The binder, an antibody Fv, covered a largely helical surface of an HdeA/HdeB family chaperone from Aestuariivirga sp. This surface took in two helices, the loop following the first of them, and the C-terminal helix. None of these binders was made or assayed, and all structures and binding effects were predicted.

Target sequence: MTMQRTLAAAAISALAFAMPAAAETVDMATVKCAELETMKEDEVNFMFSWLLGYAGGQASDTTIDLGSMDSVGKSIGEYCAENPDVGLVSAVTYVLSE

Starting binder: VH: QVQLQESGPGLVKPSETLSLTCTVSGGSINGLLDLWGWIRQPPGKGLEWIGSILNGEITDYNPSLKSRVTISVDTSKNQFSLKMNSMTAADTAVYYCARATLIMTLKNLRLRSQPEQYWGQGTLVTVSS VL: QSALTQPPSVSGAPGQRVAISCTGSSANIGAGYDVHWYQQLPRTAPKLLIYGNSNRASGVPDRFSGSQSGTSASLVITGLQPEDEADYFCQSSYGSARILVFGTGTKVTVL

Co-folded model of the target and the binder:
Amino acid sequence: MTMQRTLAAAAISALAFAMPAAAETVDMATVKCAELETMKEDEVNFMFSWLLGYAGGQASDTTIDLGSMDSVGKSIGEYCAENPDVGLVSAVTYVLSE
Amino acid sequence: QVQLQESGPGLVKPSETLSLTCTVSGGSINGLLDLWGWIRQPPGKGLEWIGSILNGEITDYNPSLKSRVTISVDTSKNQFSLKMNSMTAADTAVYYCARATLIMTLKNLRLRSQPEQYWGQGTLVTVSS
Amino acid sequence: QSALTQPPSVSGAPGQRVAISCTGSSANIGAGYDVHWYQQLPRTAPKLLIYGNSNRASGVPDRFSGSQSGTSASLVITGLQPEDEADYFCQSSYGSARILVFGTGTKVTVL
């Protein structure tokens, strides 16, 4: 093993430590649509996935349509652009219930 | 078990505003997918959906009533309310509050309405001079 | 908006089969919105009977069944009992899952 491989392993570990999400909680019920522009993509994806899991937990169907996620994400972004004061969770629920 | 109870006046004069409150007990009004709604039934007639509120901020109203209906939530009291302006004799009915829940159809990523499983007992509102 | 159409009344003798139609359109039942059914006894709140087109609510006898096809739904009561005499309402959604529409109601009479 060369010194170069050791430095690469350290750099990978440093990048992993730059992901601070585990150190802080977020109350998604308080997040407004206007904040979507400043949210990290991982935070948006986590909230969306969490809500889908919450909503799907009562369903007996274990399959999920991954092909629709991009269009749903677009619809949420469009709704939020026009409704900046609406809660982000409410916007997701509104779009999914259309 | 969730229970709903309507409260408000049983008699309203023509042109006045009806104000009803639904008190929720045995559960929280803060459910993310819960629709808190109002339904009415004129004596001897069918059910008419008035409207609902989701998360205290997304309201939907029956288009025939929308111009004179407001539904709101008071989370601190675990209550939601109906206001209906410009009451007439045609608005005489039993008014129910009710809870429905949205549930996901994962195959197309769409929420569907579960039925109104929890109904209040209903309160008769008479519009008379 | 578009009320769901039900026959005003149906009747049958004890032990017989009755069916209640619920006719919608391409904008409600035909758009894939579920149909739910409620039973209403005199001077009481409606009680959930069938949900999600065909699922019986807790405590509902298996002589009650629901189905959906195209733009319409049906509630069937087999082995009709005197206590089944009530009003029955279907309910679906229109334009969005949040916007509800009720049927016109059917009185079931047991002869």

Numbering is sequential along each chain. Binder residues carry VH or VL, and all others are the target's. Each design was compared with the parent sequence, the best one up to that point.

With VH R110M in CDR-H3, the predicted affinity stayed about where it was. The arginine had only grazed V72, L96 and E98, and methionine grazed the latter two, suggesting that this side chain contributed little. The parent sequence was kept.

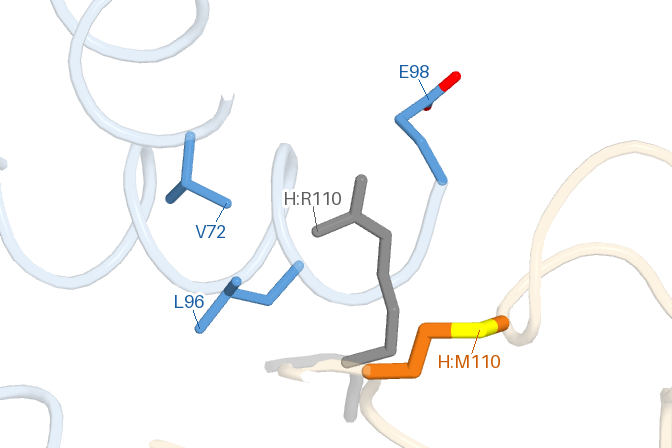
VH R110M near V72, L96 and E98, with the old side chain gray, the new one orange and target residues blue. Only one of the repeated predictions is pictured each time, with dashes for its possible hydrogen bonds; the text counts only contacts that most of the models share.

For VH L109E, the computed verdict on binding was steady. Leucine had rested against L52, I64, S68, M69 and V72, whereas glutamate kept M69 and hydrogen-bonded to S68. The polar bond may have offset the lost hydrophobic contact. The substitution was not kept.

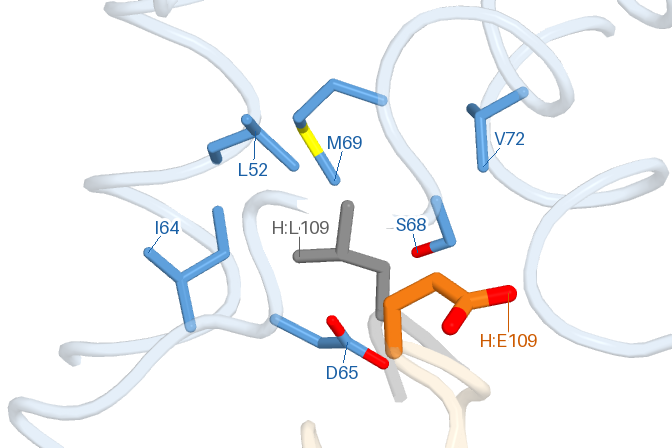
VH L109E with L52, I64, S68, M69 and V72.

Bearing VH K107G+R110Y, the binder was predicted to bind with about the same strength. Glycine, like lysine, only skirted D61, T63 and D65, and tyrosine stayed at the fringe of L96 and E98. Neither side chain seemed important in this setting, and the parent sequence stood.

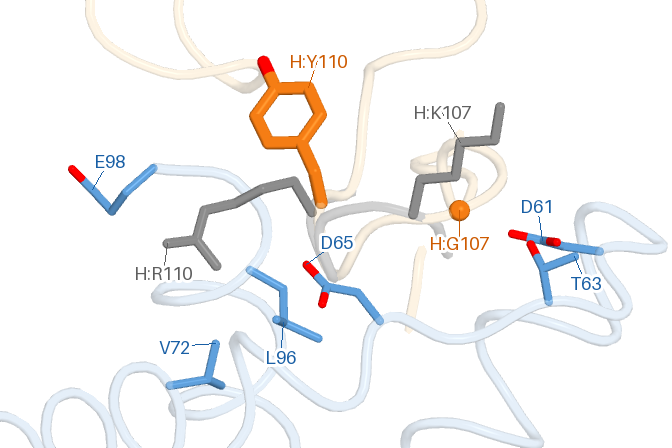
VH K107G+R110Y near D61, T63, D65, L96 and E98.

Between VH L106Y+L111F and the parent sequence, the predicted advantage went to the variant. VH L106 had offered only a backbone hydrogen bond to D65. Tyrosine kept it, lay against L52, G56 and I64, and hydrogen-bonded to the backbone of L52, G53 and G57, while its own backbone bonded to D61. Glycines leave the main chain exposed, which probably suited a long ring with a hydroxyl tip. VH F111 added A55 to the leucine's contacts with T93, L96 and S97. The credit could not be divided, and both substitutions entered the parent sequence.

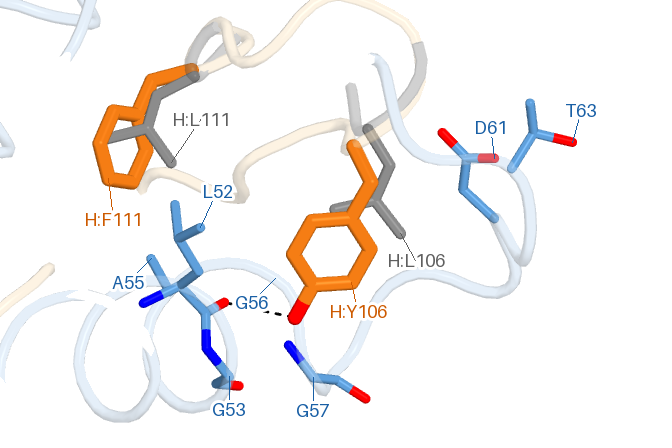
VH L106Y+L111F with L52, G53, A55, G56, G57 and D61.

Carrying VH K107R, the binder was expected to attach about as firmly as before. Arginine retained the lysine's backbone bonds to D61 and T63, formed a salt bridge with D61 and leaned on T63. These additions brought no clear gain, and the lysine stayed.

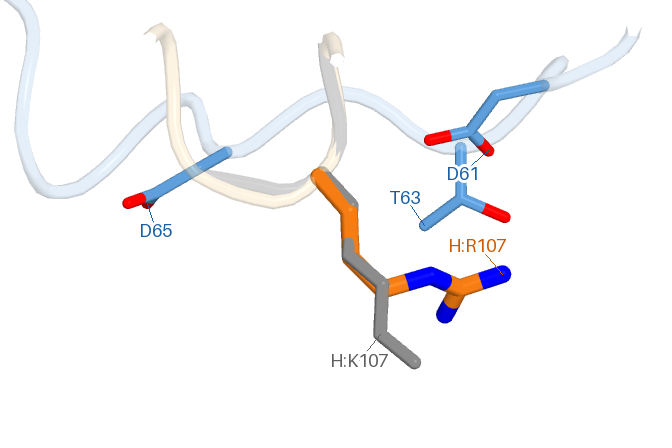
VH K107R beside D61, T63 and D65.

With VH L109Y, the modelled affinity fell. Leucine had touched D65, S68, M69 and V72, but tyrosine lay toward L52, I64 and D65. VH L33 also lost Y54 and A55, and VH M104 lost L52, so the ring may have been bulky enough to unsettle its neighbours. It was dropped.

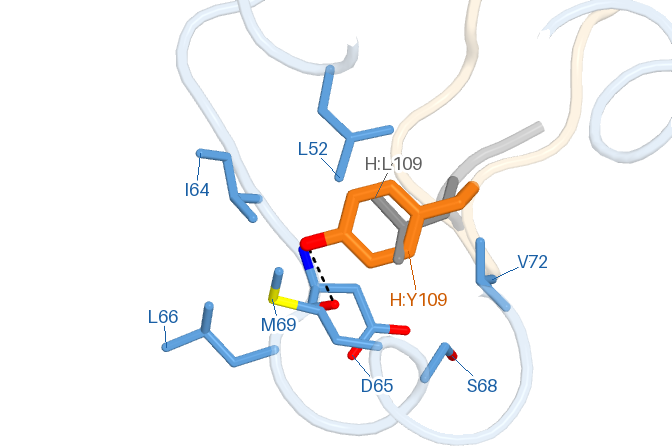
VH L109Y among L52, I64, D65, S68, M69 and V72.

For VH F111W plus VL R98E, the predicted verdict was much worse binding. No reliable placement on the target emerged, so new contacts could not be read. VH F111 had sat among A55, T93, L96 and S97, while VL R98 had hydrogen-bonded to Y94 and S97 and formed a salt bridge with E98. Crowding by tryptophan or repulsion between the glutamates could have been responsible. Neither substitution was kept.

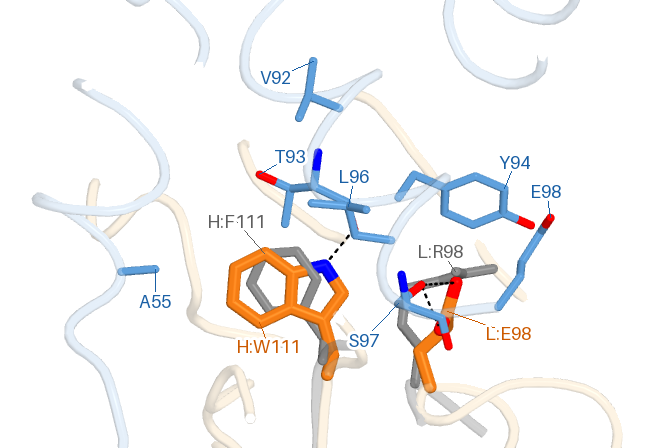
VH F111W and VL R98E with A55, T93, Y94, L96, S97 and E98.

Bearing VH L32Y+M104N, the binder was predicted to bind less strongly. In CDR-H1, tyrosine preserved the leucine's contacts with A29, Y54 and V89 and added a hydrogen bond to D27. Asparagine, however, gave up the methionine's hold on L52, A55 and L96 and merely brushed A59, and VH K107 lost its backbone bonds. A short polar residue leaving a hydrophobic patch seemed the likelier cause, though it was not tried alone. The parent sequence stood.

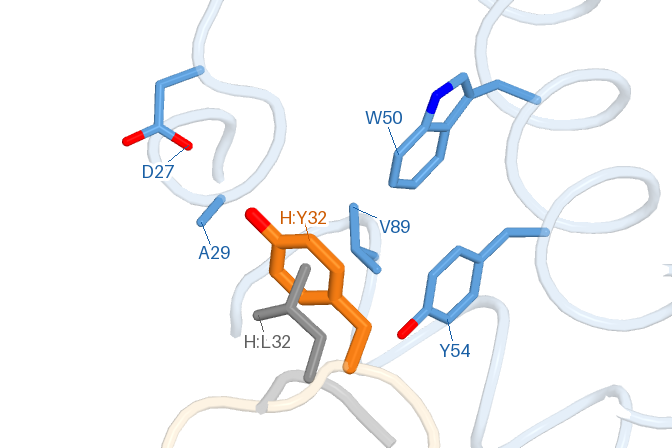
VH L32Y with D27, A29, W50, Y54 and V89.

Comparing VH L33F+M104L with the parent sequence, the computed advantage lay with the variant. Phenylalanine extended the old contacts with Y54 and A55 to V89. VH L104 kept L52 and A55 and gained G56, although the methionine's contact with L96 and backbone bond to A55 were lost. Together they may have fitted the nonpolar helix faces more closely, and both were carried forward.

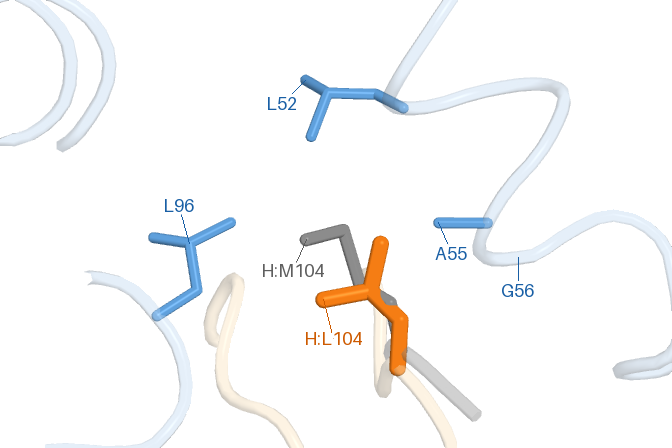
VH M104L with L52, A55, G56 and L96.

Carrying VH K107R on this newer parent sequence, the binder was expected to attach more firmly. Lysine had bonded to D61 and T63 only through its backbone. Arginine exchanged the bond to D61 for a salt bridge, lay against T63 and made a further hydrogen bond to it. The contacts resembled those of the earlier, neutral attempt and did not fully explain the difference. The arginine joined the parent sequence.

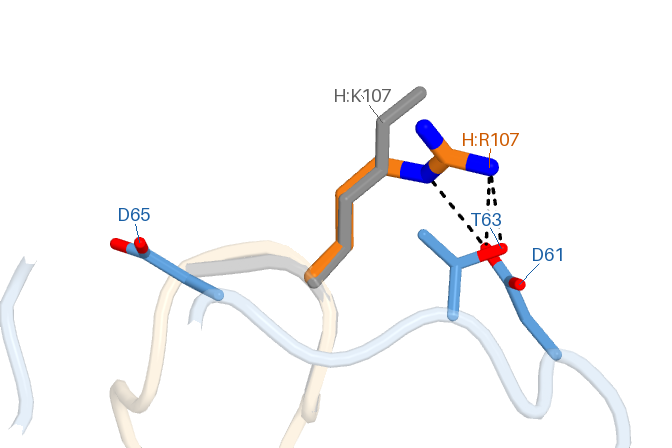
VH K107R with D61, T63 and D65.

With VH F33Y+R107W, the predicted affinity fell sharply. Tyrosine hydrogen-bonded to the backbone of L51 but lost the contact phenylalanine had with T93. Tryptophan still lay against T63, without the arginine's salt bridge to D61 or its extra bond to T63. A hydroxyl in nonpolar surroundings and the missing charge were both plausible costs, and the pair was discarded.

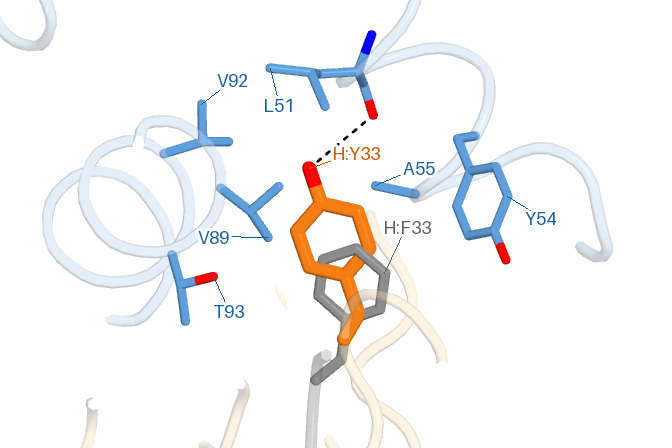
VH F33Y with L51, Y54, A55, V89 and T93.

For VH Y106H+R107D, the modelled verdict was worse binding. The shorter histidine kept backbone bonds with L52 and D65 and gained one with T63, but lost the tyrosine's bonds to G53 and G56. Aspartate replaced the salt bridge with a like charge close to D61. Either change could have hurt, and neither was kept.

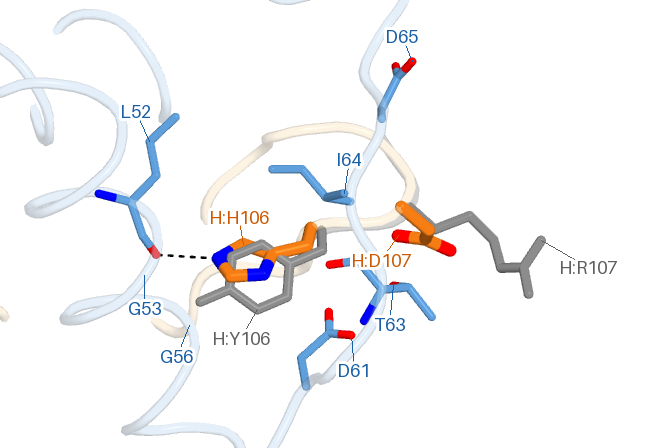
VH Y106H+R107D with L52, G53, G56, D61, T63 and D65.

Bearing VH L102F+L109I, the binder was predicted to bind far less strongly. Phenylalanine touched S97, as leucine had. VH I109 kept D65 but traded I64 and M69 for S68 and V72, while VH L104 lost L52 and G56. Added bulk or branching near the backbone may have shifted CDR-H3, though the contacts did not account for so large a drop. The parent sequence was retained.

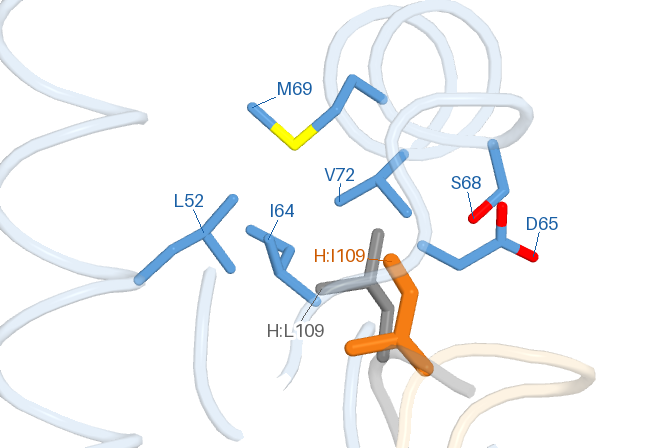
VH L109I among I64, D65, S68, M69 and V72.

Between VL R98L in CDR-L3 and the parent sequence, predicted binding was roughly a tie. Leucine still lay against Y94 and S97 but lacked the arginine's hydrogen bonds to them. Nonpolar contact may have sufficed, or small gains elsewhere, such as VH L54 reaching Y94, may have compensated. The arginine stayed.

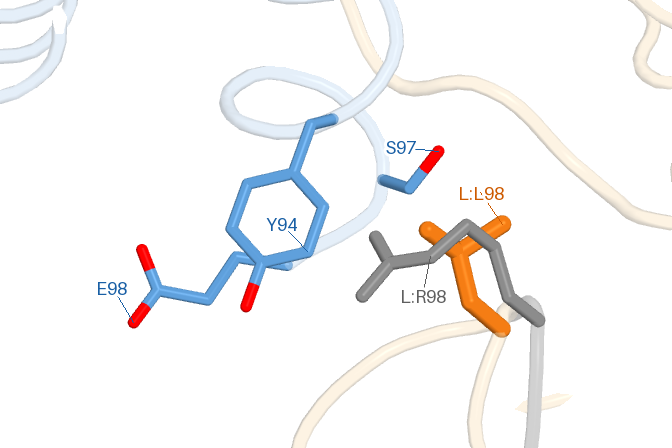
VL R98L beside Y94, S97 and E98.

Carrying VH E57D+L104Q, the binder was expected to attach much less firmly. In CDR-H2, aspartate reproduced the glutamate's contacts with V86, G87 and S90. Glutamine kept A55 and hydrogen-bonded to the backbone of G56, but left L52, and VH Y106 lost its hold on L52 and G53. As with asparagine, suspicion fell on polarity at VH 104, without a single substitution to confirm it. Both changes were dropped.

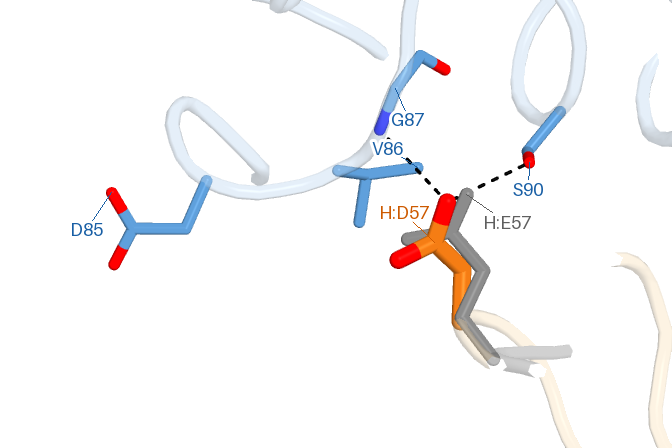
VH E57D with D85, V86, G87 and S90.

With VH L32V, the computed affinity stayed about level. The smaller valine lost A29 but held Y54 and V89, suggesting that the extra reach mattered little. The parent sequence was unchanged.

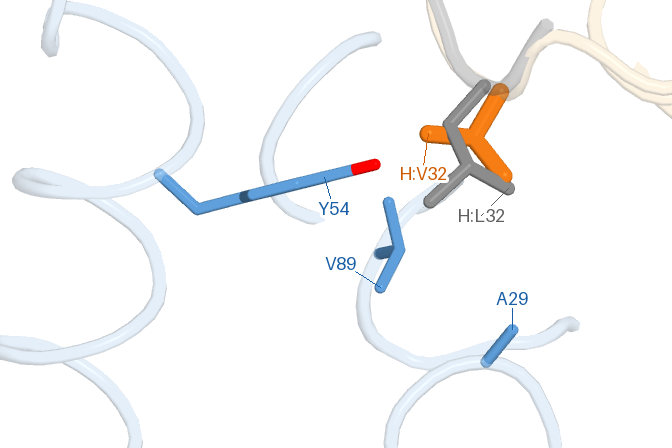
VH L32V with A29, Y54 and V89.

For VH Y106V, the predicted verdict was much worse binding. Valine touched G56, D61, T63 and I64, but the tyrosine's hydrogen bonds to L52, G53, G56 and D65 were gone. VH L104 also lost L52 and G56, and the salt bridge from VH R107 to D61 broke. The tyrosine thus appeared to anchor the surrounding loop, and it was retained.

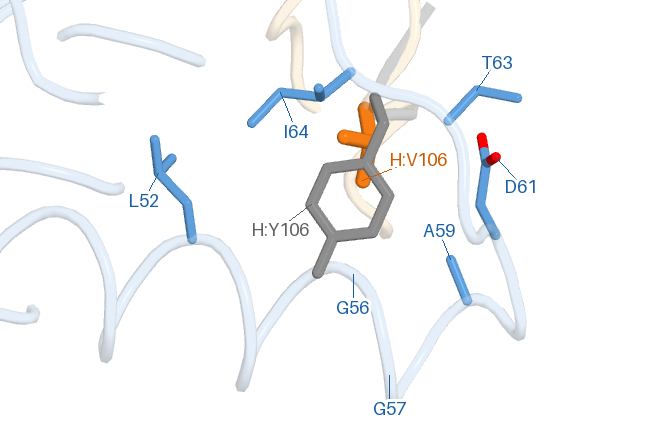
VH Y106V with L52, G56, D61, T63 and I64.

The best design overall carried VH L33F+M104L+L106Y+K107R+L111F. It was predicted to bind far better than the starting binder, with a confidently modelled interface.

Final binder: VH: QVQLQESGPGLVKPSETLSLTCTVSGGSINGLFDLWGWIRQPPGKGLEWIGSILNGEITDYNPSLKSRVTISVDTSKNQFSLKMNSMTAADTAVYYCARATLILTYRNLRFRSQPEQYWGQGTLVTVSS VL: QSALTQPPSVSGAPGQRVAISCTGSSANIGAGYDVHWYQQLPRTAPKLLIYGNSNRASGVPDRFSGSQSGTSASLVITGLQPEDEADYFCQSSYGSARILVFGTGTKVTVL

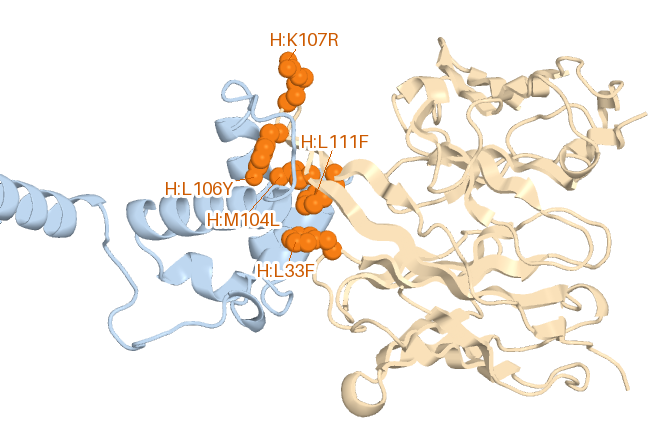
The final complex, with the target pale blue, the binder pale orange and side chains that differ from the start as orange spheres.

On this target, the predictions favored above all a tyrosine at VH 106, reaching the exposed backbone around L52, G53 and G56. Around it they favored hydrophobic side chains, although these gains came in pairs: leucine at VH 104 against L52 and A55, phenylalanine at VH 33 between Y54 and V89, and phenylalanine at VH 111 against T93 and L96. Arginine at VH 107 helped beside D61 once these were in place. Leucine remained the choice at VH 109, and VH N55 and VH E57 supplied hydrogen bonds to S90. VH 32, VH 110 and VL 98 tolerated some change.

The predictions argued most directly against valine at VH 106 and tyrosine at VH 109. Less certainly, since these came with other substitutions, they disfavored polar residues at VH 104, further enlargement of the rings at VH 33 and VH 111, and acidic residues at VH 107 or VL 98, facing D61 and E98.